A site that mixes oily side chains with charged ones poses a chemical problem: a binder has to cover the first without stranding the second away from water. The target here, a putative HTH-type transcriptional regulator from Bacilli, presents such a mixture on its helices and loops. The binder is an antibody Fv with a heavy chain (HC) and a light chain (LC), each numbered sequentially rather than by an antibody scheme. All structures and binding effects here come from computation, not experiment.

Target: MDNRIKVARIQVDLTQQQLAEKVDVTRQTISLIEKGKYNPSLKLCLNICHAVNKTLDELFWKERD

Starting design: VH: QVQLRESGPGLVKPSQTLSLTCTVSGDSISSRFVIWNWIRQRPGRGLEWIGYIEGAGGTEYNPSLRSRIAISLETAKNQLSLRLSSVSAADTAIYYCARGVVFPGPYNLYQEIPFWGQGTLVTVSS VL: DIQMTQSPSSLSASVGDRVTITCRASHNIYNALNWYQQKPGKAPKLLIYAASNLESGVPSRFSGSGSRTDFTLTISSLQPEDFAAYYCQQFLNFQVTFGQGTRLEIK

Predicted starting complex, target first:
Amino acid sequence: MDNRIKVARIQVDLTQQQLAEKVDVTRQTISLIEKGKYNPSLKLCLNICHAVNKTLDELFWKERD
Amino acid sequence: QVQLRESGPGLVKPSQTLSLTCTVSGDSISSRFVIWNWIRQRPGRGLEWIGYIEGAGGTEYNPSLRSRIAISLETAKNQLSLRLSSVSAADTAIYYCARGVVFPGPYNLYQEIPFWGQGTLVTVSS
Amino acid sequence: DIQMTQSPSSLSASVGDRVTITCRASHNIYNALNWYQQKPGKAPKLLIYAASNLESGVPSRFSGSGSRTDFTLTISSLQPEDFAAYYCQQFLNFQVTFGQGTRLEIK
């Protein structure tokens, strides 16, 4: 599950812990998500986007069918 | 081609739990940015959304039914299920499962529901 | 909760007529509005997504317009196969809401 969360997080100067606090999950959960080892819910995906000031397209690749 | 098929008992007694299964072919039930809806239509009435489950396991339920709904994934069988507890005659309906495709936006998600099962009639009667 | 109100609830029309169905949202839903057609005994069929985009395979006589709270489905020249029920649907704040439906009948 590839994503660009780490790059976006660094661009807004957030640690994994700070992002985790913003979206109400553990730092370990953020680490797993960034590594593609954890499939986040749609709500969590959207909350991460807002926390790092990016869109779902920018963080998570999806093409329209 | 994505296909969905509802299955379960056609007759359920009042106060019991309605249990339905939706079998999905042509797509993984764990697909990202796909949500699996349950929708029903009571006789002579319009469409009523029951709830959804996404591949990550997140659920959302219609508030008017929330206390009676449980939706779950059966990943090994590529199936999802609906349980509706404490049924009455008002729960007699055609039940559909449907694949929603979610599209990103800057602040919100957009969903369209292009793939529906055929529907299965569940009658609640003594 | 976002409520969706369709108007009219039923409509009688003749083949060849121009038909307009409206859907009003209780809150701004931007362009996050879909239209579905349902024939008796069949599952709904997606016609229009994101207010104005025609789904693949849908005849061009169908069109959608509107934004924010007021949306319209138009059938420019009604055909016999268009007599069906029509529903609008929104998906905002992780809730799905359908309008109550519009039944289009032959006159």

The starting design, which cannot be placed on the target with confidence, is the first lead. Each round mutates the current lead and is compared with it.

## Round 1: HC 32

HC R32->G, in CDR-H1, is predicted to boost binding greatly. The complex now has a well-defined pose, in which the glycine backbone hydrogen-bonds to target K62. Removing a long, positive side chain plausibly lets the loop approach this lysine. The variant becomes the current lead.

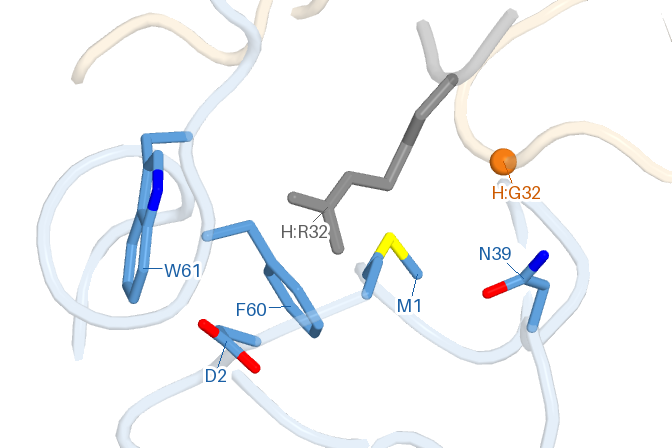
HC R32->G near target M1, N39, F60 and W61, with the old side chain gray, the new one orange and target residues blue. In every panel, a dashed line is a polar contact in that particular model; a bond that most other predictions lack is treated as absent in the text.

## Round 2: HC 32, 106 and 109

Combining HC G32->P with P106->Y and L109->R in CDR-H3 gives a far poorer predicted binder. No reliable pose remains. In the lead, HC G32 bonds to target K62, HC P106 rests on target D57, and HC L109 covers target L42 and L56. Proline constrains the backbone and arginine brings charge to an oily patch, but blame cannot be divided.

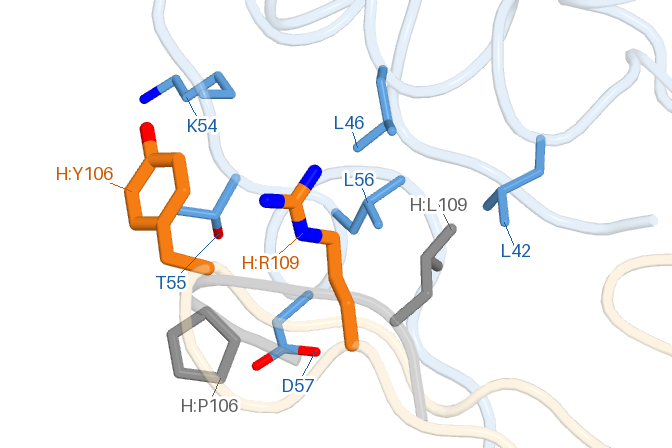
HC P106->Y and L109->R beside target L42, L46, L56 and D57.

## Round 3: HC 103, 106 and 112

HC F103->Y, P106->H and E112->I, all in CDR-H3, are together predicted to diminish binding. The tyrosine keeps phenylalanine's packing against target K62 and R64, and the histidine adds hydrogen bonds to target D57. Isoleucine, however, only packs against target R64 where glutamate forms a salt bridge, and the HC G32 hydrogen bond disappears. These losses seem to outweigh the gains.

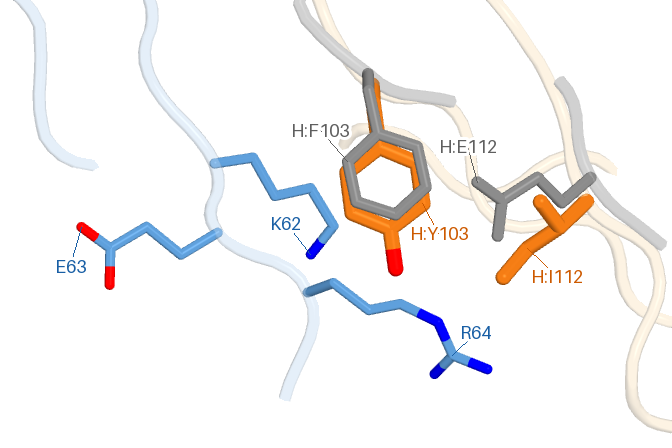
HC F103->Y and E112->I with target K62, E63 and R64.

## Round 4: HC 104 and 106

With HC P104->R and P106->K, predicted binding falls sharply. The pose becomes uncertain. In the lead, HC P104 nestles against target L56, F60 and W61, while HC P106 lies on target D57. Two flexible, charged residues may sacrifice both the loop's shape and its nonpolar fit.

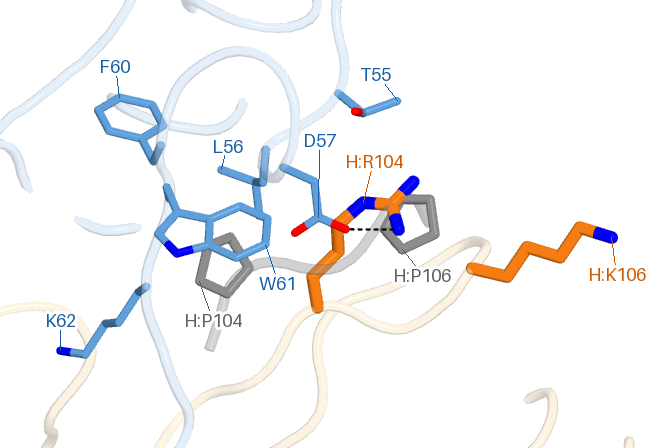
HC P104->R and P106->K near target L56, D57, F60 and W61.

## Round 5: HC 32 and 115, LC 55

HC G32->N, HC F115->L and LC E55->I make a poorer predicted binder. The asparagine touches target M1 and hydrogen-bonds to target N39, but the bond to target K62 is gone. In CDR-L2, isoleucine gives up glutamate's salt bridge with target R64. HC 115 makes no lasting contact either way, so the other two mutations are the likelier causes.

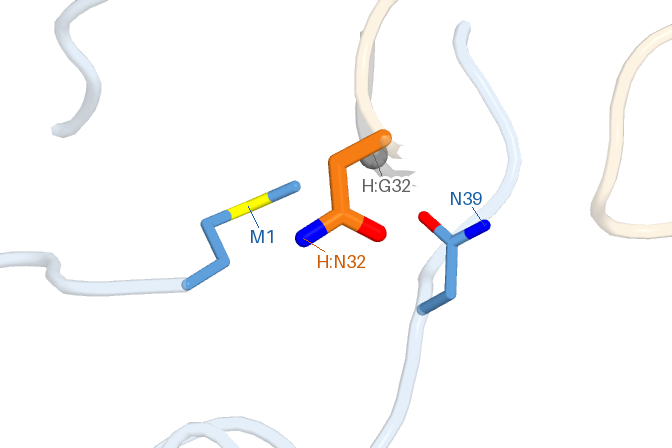
HC G32->N next to target M1 and N39.

## Round 6: HC 54

HC E54->D, in CDR-H2, is predicted to diminish binding greatly. Both acids pack against target S41 and hydrogen-bond to the backbone of target L42. Elsewhere, HC I35 and E60 gain packing on target L42 and K43, while HC G32 loses its bond to target K62. The shorter side chain may shift the pose, although its own contacts do not explain the drop.

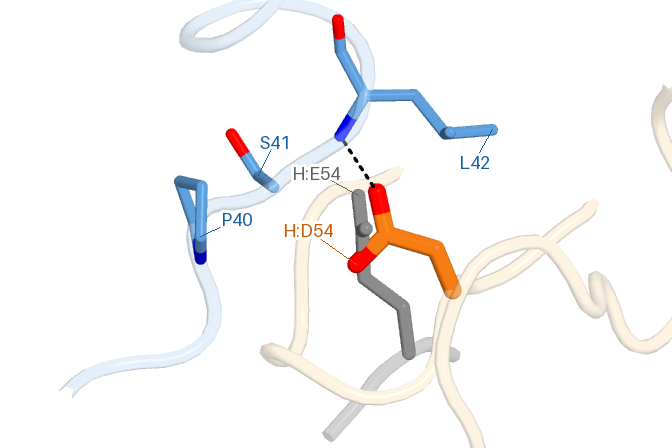
HC E54->D beside target P40, S41 and L42.

## Round 7: HC 33, 52 and 105

A much poorer predicted binder results from HC F33->I, Y52->L and G105->V. Its placement on the target is unresolved. In the lead, HC F33 sits among target M1, L42, C45, F60 and K62, HC Y52 grazes target L42, and HC G105 bonds backbone to backbone with target D57. Beta-branched residues could strain either CDR-H1 or CDR-H3, but no mutation is isolated.

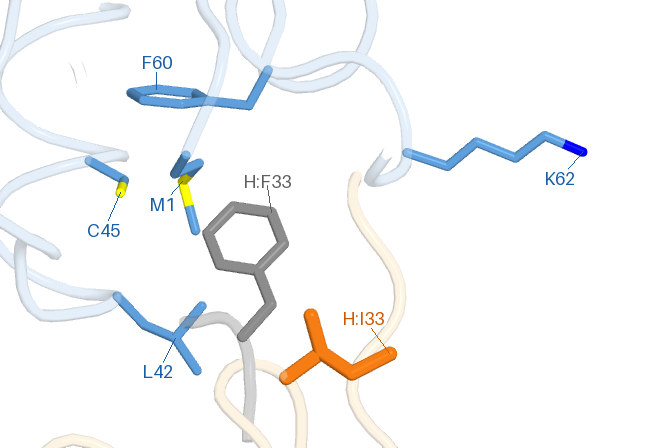
HC F33->I among target M1, L42, C45, F60 and K62.

## Round 8: HC 105 and 108

HC G105->R and N108->I, both in CDR-H3, are predicted to boost binding. The arginine gives up glycine's backbone bond with target D57 and only brushes target L56 and D57. The isoleucine loses asparagine's faint contact with target L56. The benefit may be indirect, since HC R99 gains a salt bridge with target D65 and HC P104 now reaches target D57. Both mutations are carried forward.

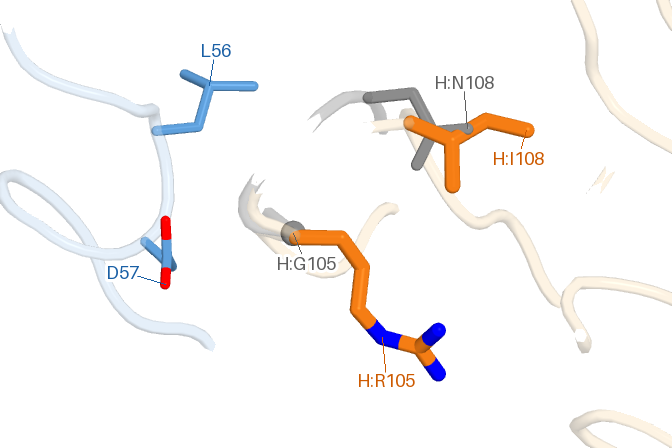
HC G105->R and N108->I near target L56 and D57.

## Round 9: HC 54

On the new lead, HC E54->D leaves predicted binding essentially unchanged. Aspartate again reproduces glutamate's contacts with target S41 and L42, and this time the HC G32 bond survives. The cost of shortening this acid appears to depend on the rest of the antibody. The lead keeps glutamate.

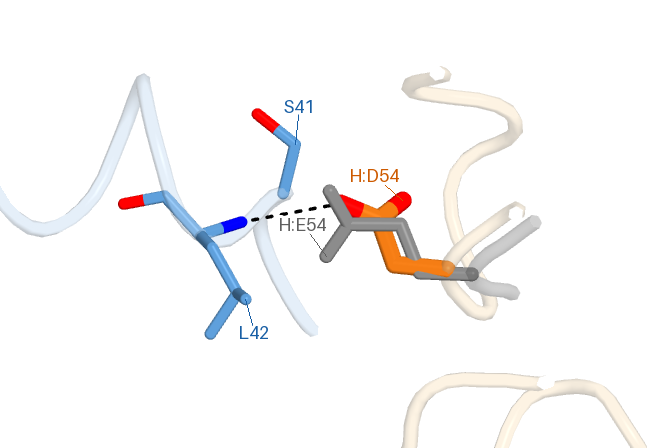
HC E54->D with target S41 and L42.

## Round 10: HC 54, 101 and 106

Predicted binding diminishes when HC E54->D is joined by V101->Q and P106->G. The aspartate keeps its hydrogen bond, and the glycine trades proline's packing for backbone bonds to target L56 and D57. Glutamine, though, loses valine's contact with target K62, and both the HC G32 bond and the HC R99 salt bridge vanish. Since aspartate alone is neutral on this lead, the CDR-H3 mutations are probably involved.

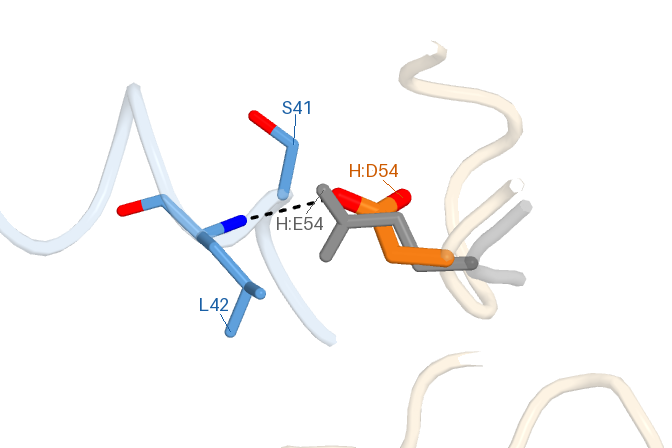
HC E54->D alongside target S41 and L42.

## Round 11: HC 30 and 108, LC 92

HC S30->T, HC I108->E and LC L92->S yield a better predicted binder. In CDR-H1, threonine keeps serine's backbone hydrogen bond to target N39. The other two positions, in CDR-H3 and CDR-L3, have no stable target contact before or after, and polar residues may suit them better. Packing also shifts: HC F33 gains target L56 as HC L109 loses it, and LC F91 meets target L42. All three mutations enter the current lead, with none individually credited.

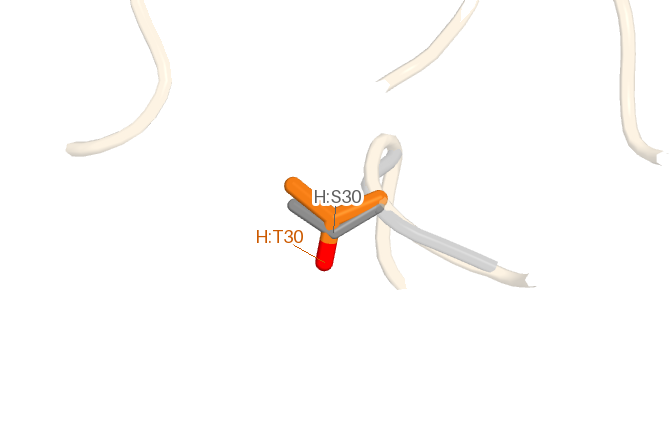
HC S30->T, with no target residue close enough to draw.

## Round 12: HC 33

HC F33->W is predicted to diminish binding. The larger ring keeps target M1, L42, F60 and K62 but loses C45 and L56. HC G32 and V101 also lose their contacts with target K62, suggesting that the extra bulk displaces neighbouring residues.

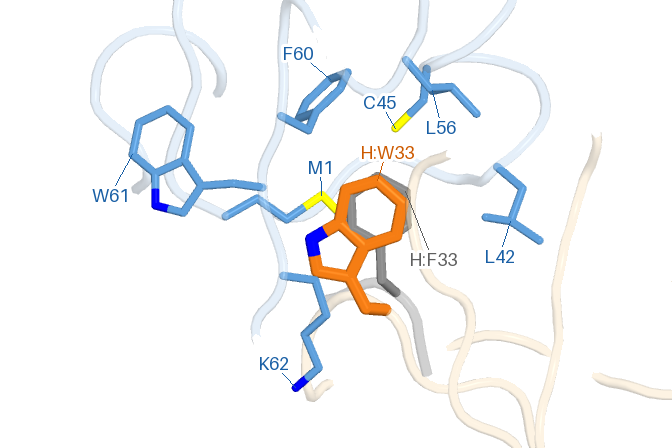
HC F33->W among target M1, L42, C45, L56, F60 and K62.

## Round 13: HC 30

HC T30->K makes little difference to predicted binding. The hydrogen bond to target N39 persists, as it does with serine and threonine. Because it comes from the backbone, the side chain is apparently free to vary. Threonine stays.

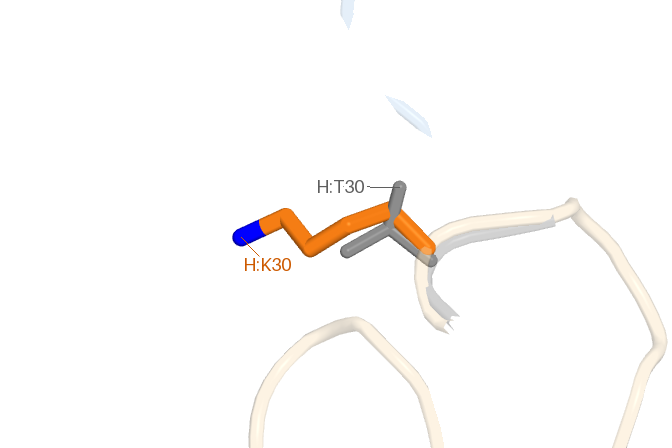
HC T30->K, with no target residue within drawing range.

## Round 14: HC 33

With HC F33->L, predicted binding holds about level. Leucine retains target M1 and K62 but no longer reaches L42, C45, L56 or F60. The lost packing costs surprisingly little, and the HC G32 bond survives, so crowding may matter more here than complete filling. The lead keeps phenylalanine.

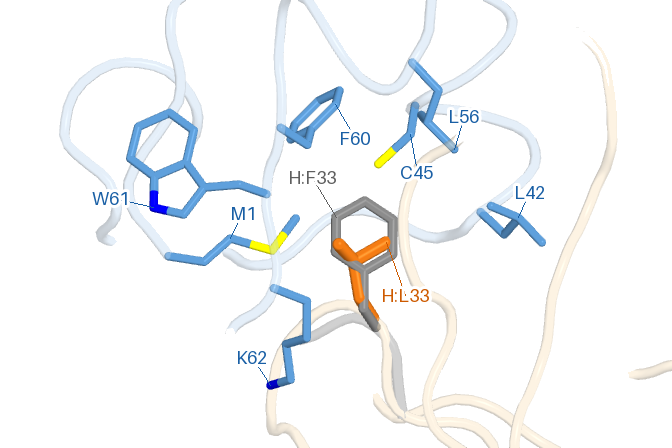
HC F33->L facing target M1, L42, C45, F60 and K62.

## Round 15: HC 103 and 112

HC F103->L with E112->W is a far poorer predicted binder. Where phenylalanine lies against target K62 and R64, leucine merely skims K62 and E63. Tryptophan forfeits the salt bridge to target R64 and finds no steady replacement. The HC G32 bond and some HC F33 packing go too, suggesting a weakened grip on the target's tail.

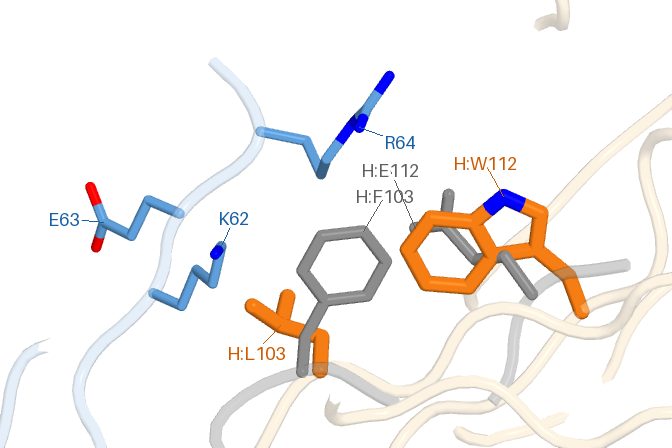
HC F103->L and E112->W near target K62, E63 and R64.

## Round 16: HC 32 and 106

HC G32->E and P106->D are predicted to diminish binding severely. The glutamate engages target M1 instead of K62. The aspartate gains backbone bonds to target L56 and D57 but puts negative charge beside D57, a likely source of repulsion. HC F33 also slips off target C45 and L56.

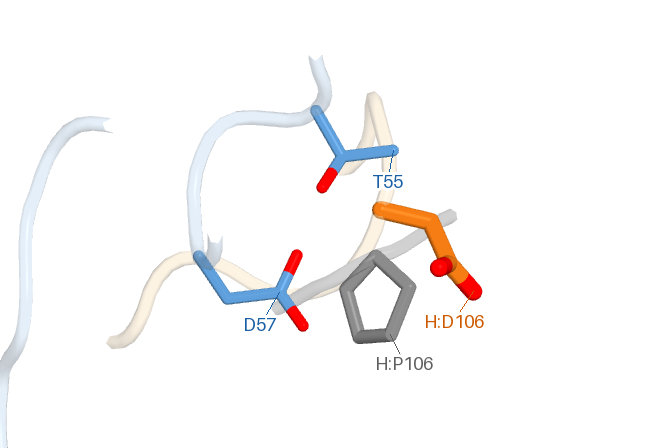
HC P106->D beside target T55 and D57.

## What the target favors

The best design comes from round 11 and is a far better predicted binder than the start, with a confidently modelled interface. It carries HC S30->T, R32->G, G105->R and N108->E, plus LC L92->S.

Final design: VH: QVQLRESGPGLVKPSQTLSLTCTVSGDSITSGFVIWNWIRQRPGRGLEWIGYIEGAGGTEYNPSLRSRIAISLETAKNQLSLRLSSVSAADTAIYYCARGVVFPRPYELYQEIPFWGQGTLVTVSS VL: DIQMTQSPSSLSASVGDRVTITCRASHNIYNALNWYQQKPGKAPKLLIYAASNLESGVPSRFSGSGSRTDFTLTISSLQPEDFAAYYCQQFSNFQVTFGQGTRLEIK

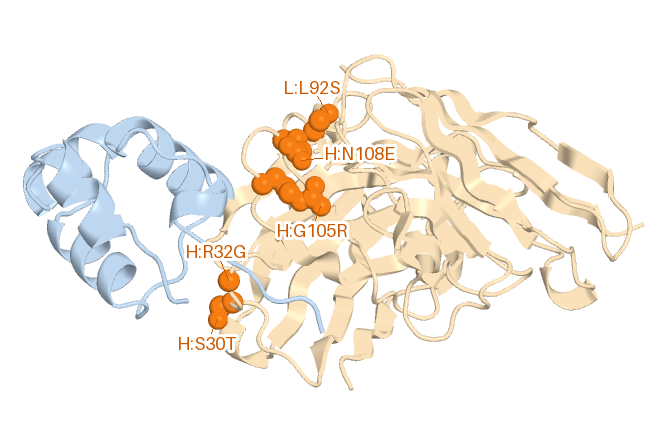
The whole final complex, with the target pale blue, the binder pale orange and side chains that differ from the start as orange spheres.

Above all, the predictions favor glycine at HC 32. Its backbone bond to target K62 is missing from every poorer variant that still has a clear pose.

The nonpolar surface calls for moderately sized hydrophobic residues. HC F33 spans target M1, L42, C45, L56 and F60, though leucine is tolerated there. HC P104 fits against target L56, F60 and W61, and HC V102, LC F91 and LC F94 gather around target L42.

The basic residues favor both packing and acidic partners. HC V101 and F103 lie along target K62, HC E112 and LC E55 pair with target R64, and HC E60 pairs with target K43. HC 54 holds the backbone of target L42, with glutamate the safer acid, while HC 30 accepts varied side chains.

The predictions argue against tryptophan at HC 33 and larger residues at HC 32. They also discourage removing the acids around target R64 or replacing HC P104 and P106, although those mutations appear only in combinations. Extra hydrogen bonds around target D57 are a poor trade when the hold on target K62 is lost.